# Mutating a minibinder against a Thermosulfurimonas methyltransferase

The target is a methyltransferase from Thermosulfurimonas, or possibly one domain of it: MAHVFNPRDKHKLDSPERKRRLPAEAILKEFGLRKGDWFLDIGCGTGYFTLPAGRLVGPSGKVYAVDISRELLNELKSRAEKSGLTNIECIKSHTYEIPLPSGLAEKALLAFVLHEVEERAKFLSEIRRLLKPGGQLFVLEWQKKKTDMGPPVEERLSEDEVIRVLNRVGFEILRSSSLSDWFWLLIAQKTS

The starting binder has 64 residues and three helices: DFEEEFDELFAWVIERRERARERGPEAYRRAREIIRRRLREFFDRFPEHDFDRFMVEQEIRSLR

Modelled complex:
């Protein structure tokens, strides 16, 4: 089983400028992240969004980088230290229980996380708990169609099914749009 | 040349992931650890390619 896929498909990816896909700082600004915000990066990995968010919110703001993997958080912490960022706190969590107080943050991000979650309403309720009244949730996910990278199409989520779960859990949708041929984005606000 | 080395890395990651999935959760967990170590070593040489790193990490994140 030498090659199940074609690694030379970079032509189809329009390869010379791969960063055309998802520049982290631009995406965070698109979501409206501002200086002074307290921000949750849920499922943060090694900090692709965490590090730029730390720079954007500045020293008057705070980023909580949440992940279930201690190993990834340790690397993120090292990268933050190398970047001189002191406003980032790494939080080891369980999927449905994040050890942070209620009403902590103005904004939270789920970047390519929600499609991995089995009990989505339960998960989103925990995130809602962490947000201040009027706080906002940013969702970034794969378009539900075949692409050269990403999870299988059957594991992907449409905007509509995510909107329905968000409404049910207690969010109002402020914006839903296609970001590109590869991704869609959604901004939701915690209802009272 | 980042492009050539990344294509080889990506192919290697996908192959390792698929083989491990066929063997079950313990094999997958072990493969994920090996892949993460290889990714760290690779991207230490190419630190400006954070997007590509992020995308490859998504390929191995799931399952448990």
């Amino acid at each position: 089983m030498a090659h199940v896929f074609n690694p030379r498909d970079k032509h189809k990816l329009d390869s010379p400028e791969r960063k055309r896909r998802l520049p982290a700082e631009a995406i965070l600004k698109e979501f409206g992240l501002r200086k002074g915000d307290w921000f949750l990066d849920i499922g943060c990995g090694t900090g692709y969004f965490t590090l730029p968010a730390g720079r954007l919110v500045g020293p008057s703001g705070k980023v909580y980088a949440v992940d279930i993997s201690r190993e990834l958080l340790n690397e993120l912490k090292s990268r933050a230290e190398k970047s001189g960022l002191t406003n980032i706190e790494c939080i080891k969590s369980h999927t449905y229980e994040i050890p942070l107080p209620s009403g902590l943050a103005e904004k939270a991000l789920l970047a390519f996380v929600l499609h991995e979650v089995e009990e989505r309403a339960k998960f989103l309720s925990e995130i809602r708990r962490l947000l201040k009244p009027g706080g906002q949730l940013f969702v970034l996910e794969w378009q539900k169609k075949k692409t050269d990278m990403g999870p299988p199409v059957e594991e992907r989520l449409s905007e509509d099914e995510v909107i329905r779960v968000l409404n049910r859990v207690g969010f109002e949708i402020l914006r839903s749009s296609s970001l590109s041929d590869w991704f869609w984005l959604l901004i939701a606000q915690k209802t009272s | 040349d980042f492009e050539e080395e990344f294509d080889e890395l990506f192919a290697w990651v996908i192959e390792r992931r698929e083989r491990a999935r066929e063997r079950g959760p313990e094999a997958y967990r072990r493969a994920r650890e090996i892949i993460r170590r290889r990714l760290r070593e690779f991207f230490d040489r190419f630190p400006e390619h954070d997007f590509d790193r992020f995308m490859v990490e998504q390929e191995i994140r799931s399952l448990r």

Binder helix 3 makes most of the contacts. Its Phe51, Phe54 and Met55 meet a largely hydrophobic surface that includes target Leu22, Tyr48, Phe49, Phe112, Trp142, Met149 and Phe183. The site also offers backbone groups at target Gly43 and Gly150, and a charged target helix bearing Glu71, Glu75 and Arg79.

All structures and binding outcomes here are predictions, with no measurements behind them. Each variant is built on and compared with the reference, the best design so far. Mutations always refer to the binder.

## Phe54→Glu

Phe54→Glu, applied to the starting design, is predicted to yield a far looser binder. Phe54 sits against target Tyr48, Phe49 and Phe112, whereas the variant has no reliable placement. Burying a carboxylate among these rings probably costs hydration without supplying a compensating charge.

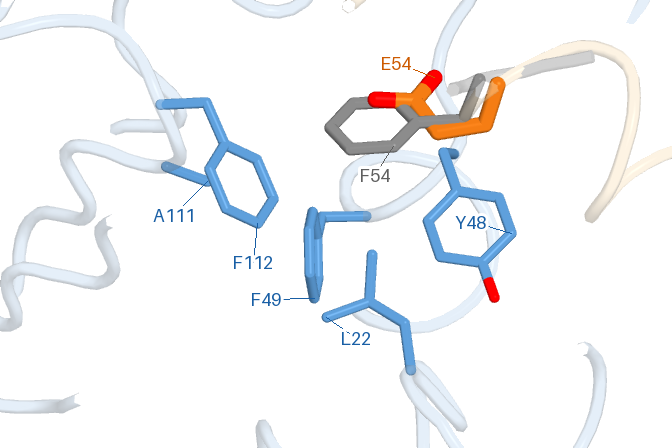
Phe54→Glu, with the old side chain gray, the new one orange, and target residues including Tyr48, Phe49 and Phe112 blue. In every panel, a dashed line is a polar contact in that particular model; the text follows the consensus of the predictions, so the two can differ.

## Phe51→Arg

The expected effect of Phe51→Arg on affinity is strongly detrimental. Phe51 lies against target Arg21, Leu22 and Tyr48, and with arginine no convincing complex emerges. A positive charge beside target Arg21 is a plausible cause.

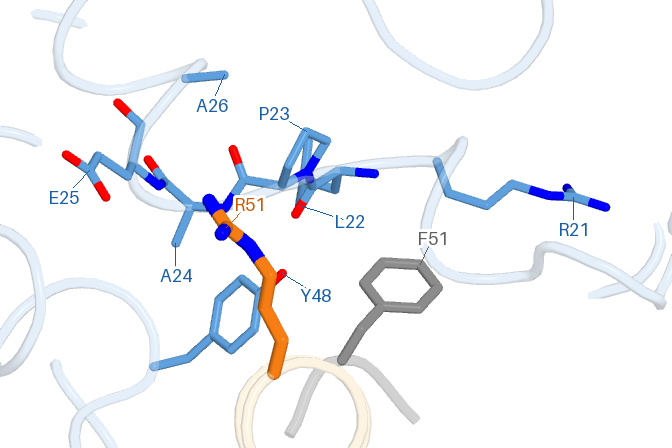
Phe51→Arg overlaid on the reference pose, near target Arg21, Leu22 and Tyr48.

## Asp50→His

With Asp50→His, the modelled binder ends up binding worse. Histidine keeps the contact with target Tyr48 but gives up the salt bridge to target Arg79, which likely contributes. Binder Arg40 also loses its bridge to target Glu71, and binder Phe51 comes off target Tyr48.

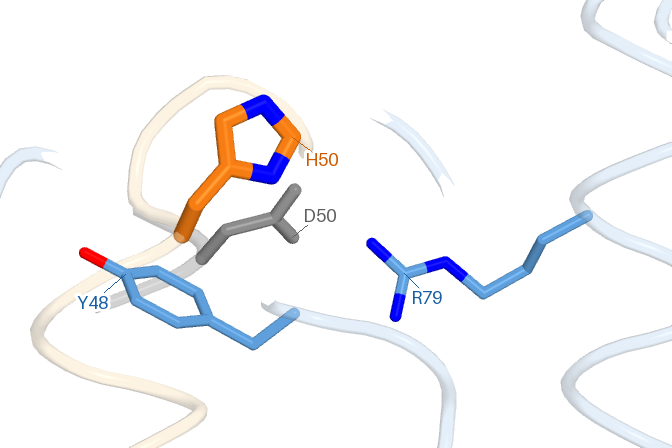
Asp50→His beside target Tyr48 and Arg79.

## Phe6→Tyr/Ala11→Asn/Asp50→Thr

The Phe6→Tyr/Ala11→Asn/Asp50→Thr mutant looks like a step backward in predicted binding. Positions 6 and 11 start without stable contacts, and afterwards only Tyr6 grazes target Met149. Thr50 stays against target Tyr48, but the same two salt bridges vanish as with histidine. This suggests that the charge of Asp50 matters, although three mutations are mixed here.

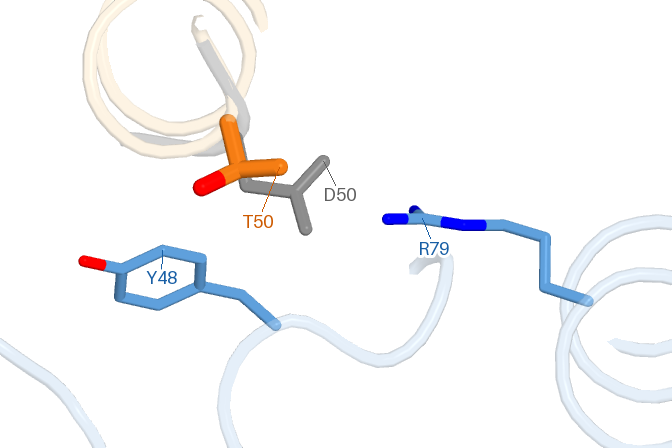
Asp50→Thr beside target Tyr48 and Arg79.

## Ala11→Val/Arg61→Trp

In mutant Ala11→Val/Arg61→Trp, computed target binding is diminished. Ala11 has no lasting contact, while Arg61 hydrogen-bonds to the backbone of target Gly43 and Phe112. A rigid indole is unlikely to reproduce both bonds, but the new pose is too uncertain to confirm this.

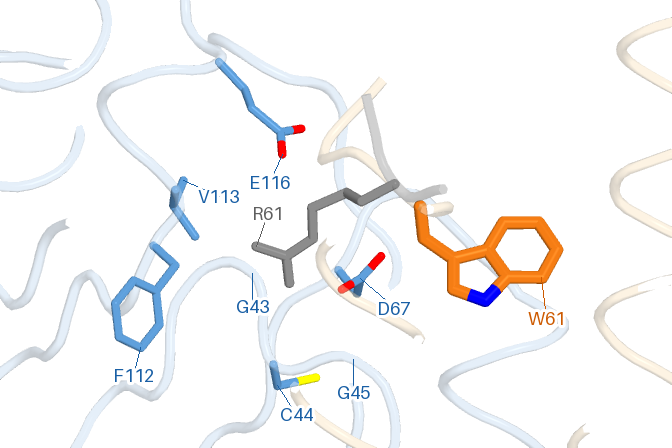
Arg61→Trp near target Gly43, Asp67 and Phe112.

## Asp50→Glu/Glu57→Leu/Glu59→Ser

Introducing Asp50→Glu/Glu57→Leu/Glu59→Ser is expected to lower binding sharply. The original residues make polar contacts with target Arg79, Thr46 and the Gly150 backbone, respectively. Glu50 keeps its charge but is longer, leucine's side chain cannot hydrogen-bond, and serine has less reach. With no dependable pose, their effects cannot be separated.

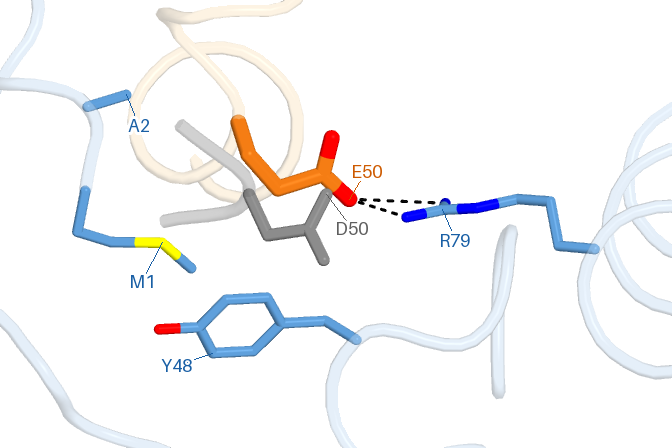
Asp50→Glu near target Tyr48 and Arg79.

## Glu22→Trp/Glu59→Arg

Applying Glu22→Trp/Glu59→Arg yields a looser binder in the prediction. The binder also docks differently. Position 22, previously without a stable partner, now meets target Arg18, Leu22, Trp142, Met149 and Phe183, while position 59 leaves target Gly150 for Thr95 and Val117. The tryptophan may compete with helix 3 for the hydrophobic surface, so new contacts need not mean progress.

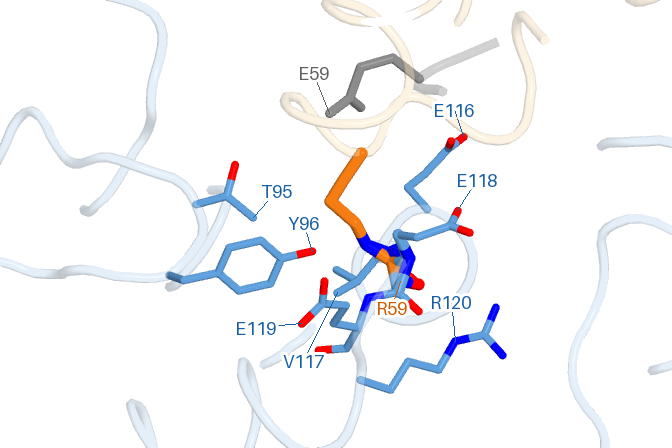
Glu59→Arg near target Thr95 and Val117, with the old binder overlaid on the new pose.

## Phe51→Gln/Arg53→His/Ser62→Gly

Essentially no effect on affinity is expected from Phe51→Gln/Arg53→His/Ser62→Gly. Gln51 retains the phenylalanine's neighbours and adds hydrogen bonds to the backbone of target Arg20 and Leu22, so this position apparently needs no ring. His53 drops both a salt bridge to target Glu75 and a likely repulsion from target Arg79. Gly62 brushes target Glu116, and binder Glu57 loses its bond to target Thr46. Gains and losses may cancel, and the reference is unchanged.

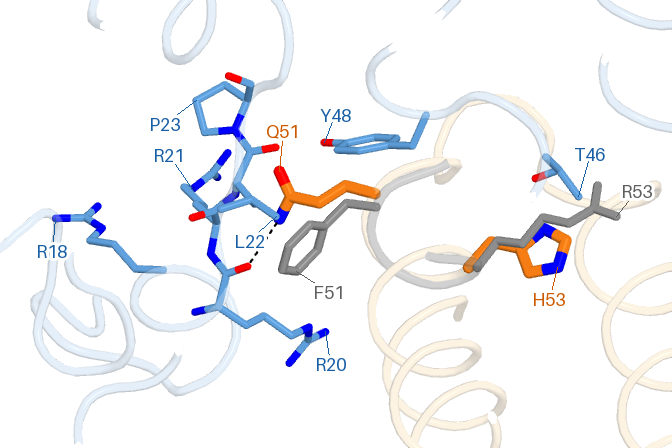
Phe51→Gln and Arg53→His, with target Arg20, Arg21, Leu22 and Tyr48.

## Asp7→Ala/Glu59→Ser

As for Asp7→Ala/Glu59→Ser, the binder is predicted to bind about as well as before. Serine preserves the hydrogen bond to the target Gly150 backbone, suggesting that this contact needs no charge. In a shifted pose, Ala7 newly skims target Phe5, Lys10 and Leu13, binder Phe6 reaches target Leu13 and Arg18, and binder Glu57 releases target Thr46. The starting design remains the reference.

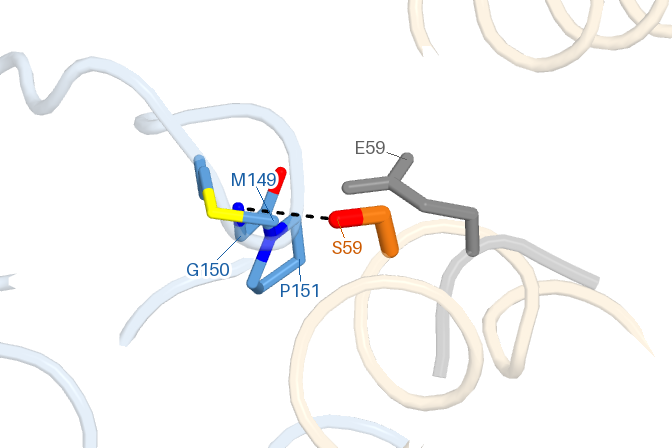
Glu59→Ser beside target Met149, Gly150 and Pro151.

## Phe51→Ala/Val56→Leu

The Phe51→Ala/Val56→Leu mutant looks like an improvement in computed binding. Of the phenylalanine's partners, Ala51 keeps only target Tyr48, while Leu56 reaches target Met149, which valine did not steadily touch. Binder Glu3 and Phe6 now engage target Arg20, and binder Phe54 gains target Leu22, though the bond to target Thr46 is lost.

Less bulk at 51 and more reach at 56 may let the helices settle better, but neither mutation is tested alone. Both enter the reference.

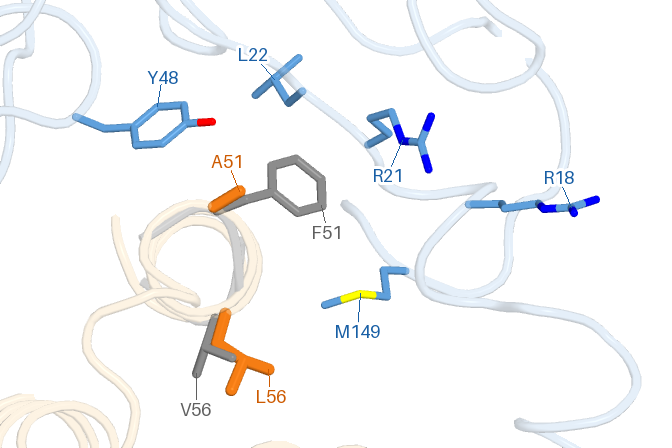
Phe51→Ala and Val56→Leu, with target Leu22, Tyr48 and Met149.

## Glu59→Asp/Arg64→Tyr

In mutant Glu59→Asp/Arg64→Tyr, predicted binding is greatly diminished. Asp59 still touches target Gly150 but no longer hydrogen-bonds to it. In the reference, Arg64 bonds to the backbone of target His115 and Glu116, whereas Tyr64 merely grazes target Glu155. Either loss could matter, and the variant is set aside.

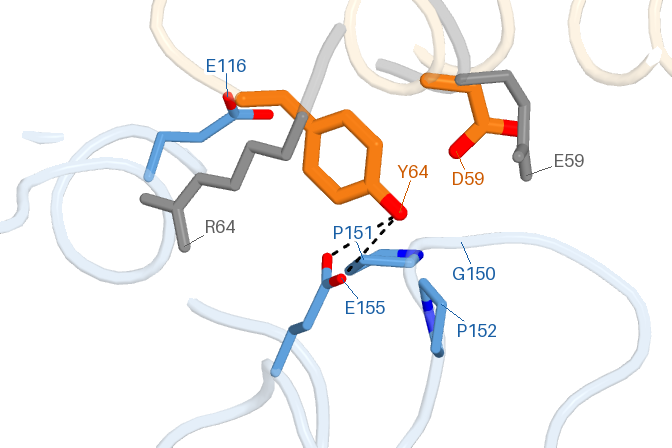
Arg64→Tyr and Glu59→Asp near target Glu116, Gly150 and Glu155, with the old binder overlaid on the new pose.

## Phe10→Leu/Glu59→Asp/Ser62→Gly

Introducing Phe10→Leu/Glu59→Asp/Ser62→Gly is predicted to raise binding. Leu10 maintains the contact with target Met149. Asp59 again lacks the hydrogen bond, but rests on target Gly150 and Pro151 despite the like charge of target Glu116 nearby. Where serine only brushed that glutamate, Gly62 bonds to it through its backbone, perhaps helped by glycine's flexibility. Binder Arg21 gains a salt bridge to target Glu155, and binder Phe54 trades target Leu22 for Ala111.

All three mutations are carried forward. Since Asp59 is tolerated here, Arg64→Tyr becomes the likelier cause of the previous decline.

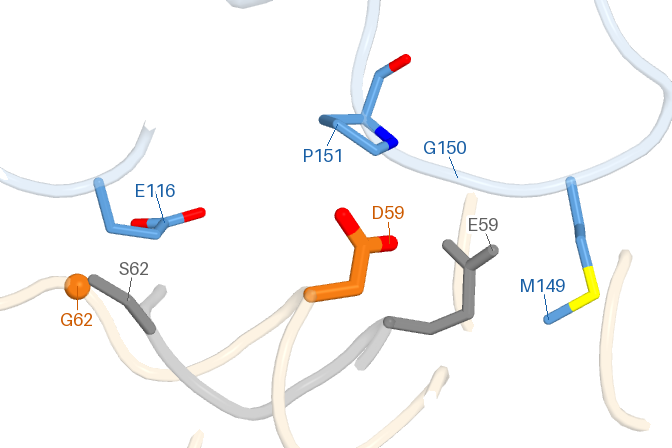
Glu59→Asp and Ser62→Gly beside target Glu116, Gly150 and Pro151.

## Phe6→His

Phe6→His, applied to this reference, yields a much looser binder in the model. Phe6 by now lies against target Arg20 and Met149, and histidine holds neither. The pose shifts, and binder Glu3 and Asp52 each lose a contact with target Arg20. The hydrophobic ring seems to brace helix 1 in a way the smaller, polar imidazole cannot, so Phe6 stays.

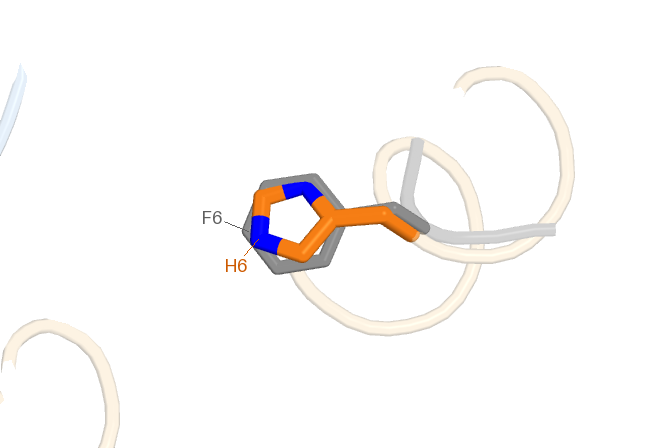
Phe6→His with the old binder overlaid on the new pose and no target residue near enough to draw.

## Asp52→Glu

The computed effect of Asp52→Glu on affinity is beneficial. Both acids lie against target Arg20 and form a salt bridge with it, while binder Met55 loses a contact with target Leu22. The extra methylene may ease the bridge's geometry, but the contacts do not explain the gain. Glu52 joins the reference.

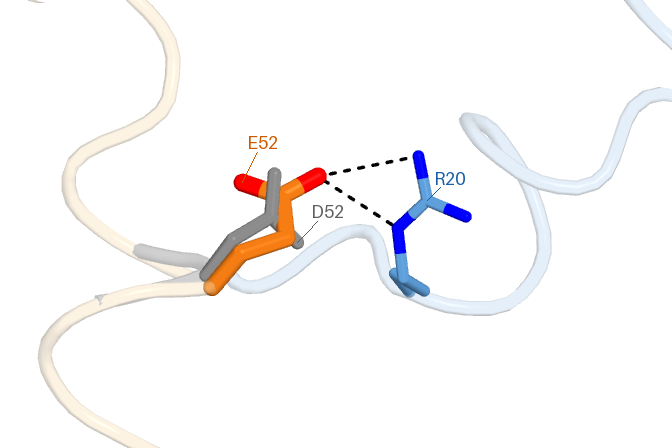
Asp52→Glu beside target Arg20.

## Phe6→Asp/Arg17→Ile

With Phe6→Asp/Arg17→Ile, the binder is expected to end up binding far worse. No trustworthy pose emerges, and the reference stands. Arg17 only skims target Pro151 and Pro152, so losing the Phe6 ring from target Arg20 and Met149 is the likelier cause, in line with the histidine variant.

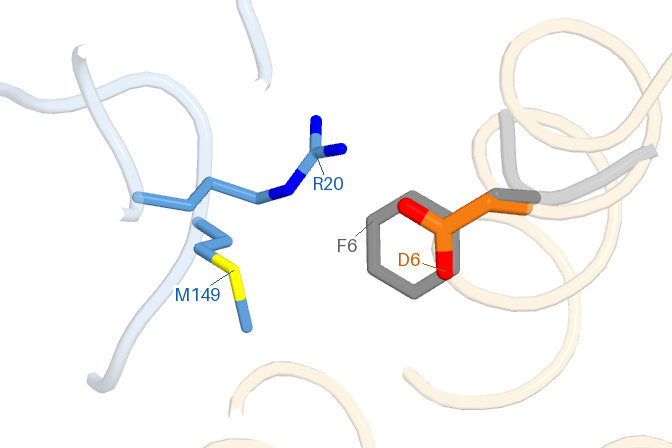
Phe6→Asp overlaid on the reference pose, beside target Arg20 and Met149.

## Phe6→Met/Phe54→Met

The Phe6→Met/Phe54→Met mutant looks like a large step backward in predicted affinity. It removes one ring from target Arg20 and Met149 and another from target Tyr48, Phe49, Ala111 and Phe112, leaving the binder's placement uncertain. Methionine is hydrophobic but flexible, so at least one position probably needs a flat, rigid shape. Neither mutation is kept.

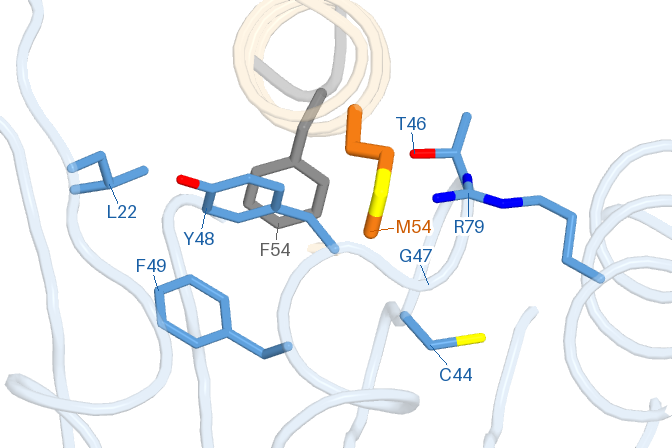
Phe54→Met overlaid on the reference pose, near target Leu22, Tyr48 and Phe49.

## Phe2→Trp/Glu52→Trp/Arg61→Asn

In mutant Phe2→Trp/Glu52→Trp/Arg61→Asn, modelled binding is severely diminished. Phe2 hardly touches target Arg20, but Glu52 forms a salt bridge with it, and Arg61 pairs with target Asp67 while bonding to the target Gly43 backbone. Removing both charges plausibly explains the decline, although there is no reliable pose to inspect.

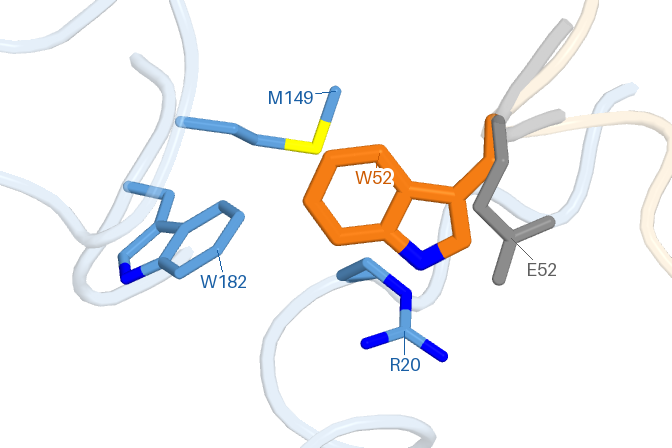
Glu52→Trp overlaid on the reference pose, near target Arg20, Met149 and Trp182.

## The final design

The best design carries Phe10→Leu/Phe51→Ala/Asp52→Glu/Val56→Leu/Glu59→Asp/Ser62→Gly. It is predicted to bind far better than the start, with a confidently modelled interface.

Its sequence is: DFEEEFDELLAWVIERRERARERGPEAYRRAREIIRRRLREFFDRFPEHDAERFMLEQDIRGLR

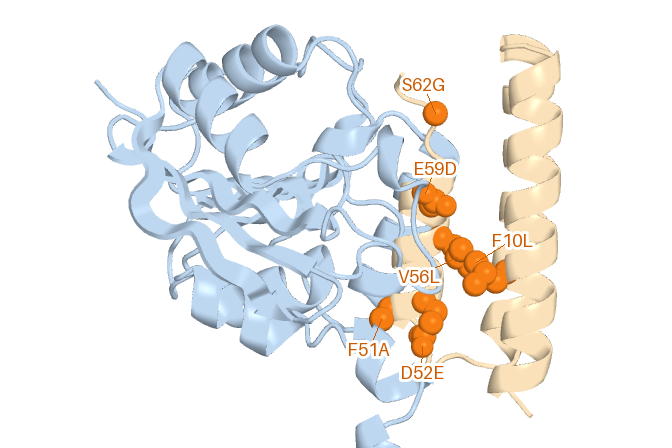
The final complex, with the target pale blue, the binder pale orange, and side chains that differ from the start as orange spheres.

## What this target wants from a binder

The predictions favor a hydrophobic centre, with binder Phe54 against target Tyr48, Phe49 and Phe112, and binder Phe6, Leu10, Met55 and Leu56 around target Met149. Phenylalanine is preferred at binder positions 6 and 54, while 51 accommodates alanine or glutamine in the combinations tried.

Around this centre they favor complementary charges: binder Asp50 for target Arg79, binder Glu52 for target Arg20, and binder Arg61 for target Asp67. In the binder's tail, Gly62 and Arg64 supply hydrogen bonds to the target's His115–Glu116 segment.

They argue against polar replacements at binder positions 6 and 54, arginine at 51, and removing the acid at 50. Less directly, since these came in combinations, they also discourage replacing Arg61 or Arg64, or adding a large hydrophobe away from the binding face, where it may promote a different pose.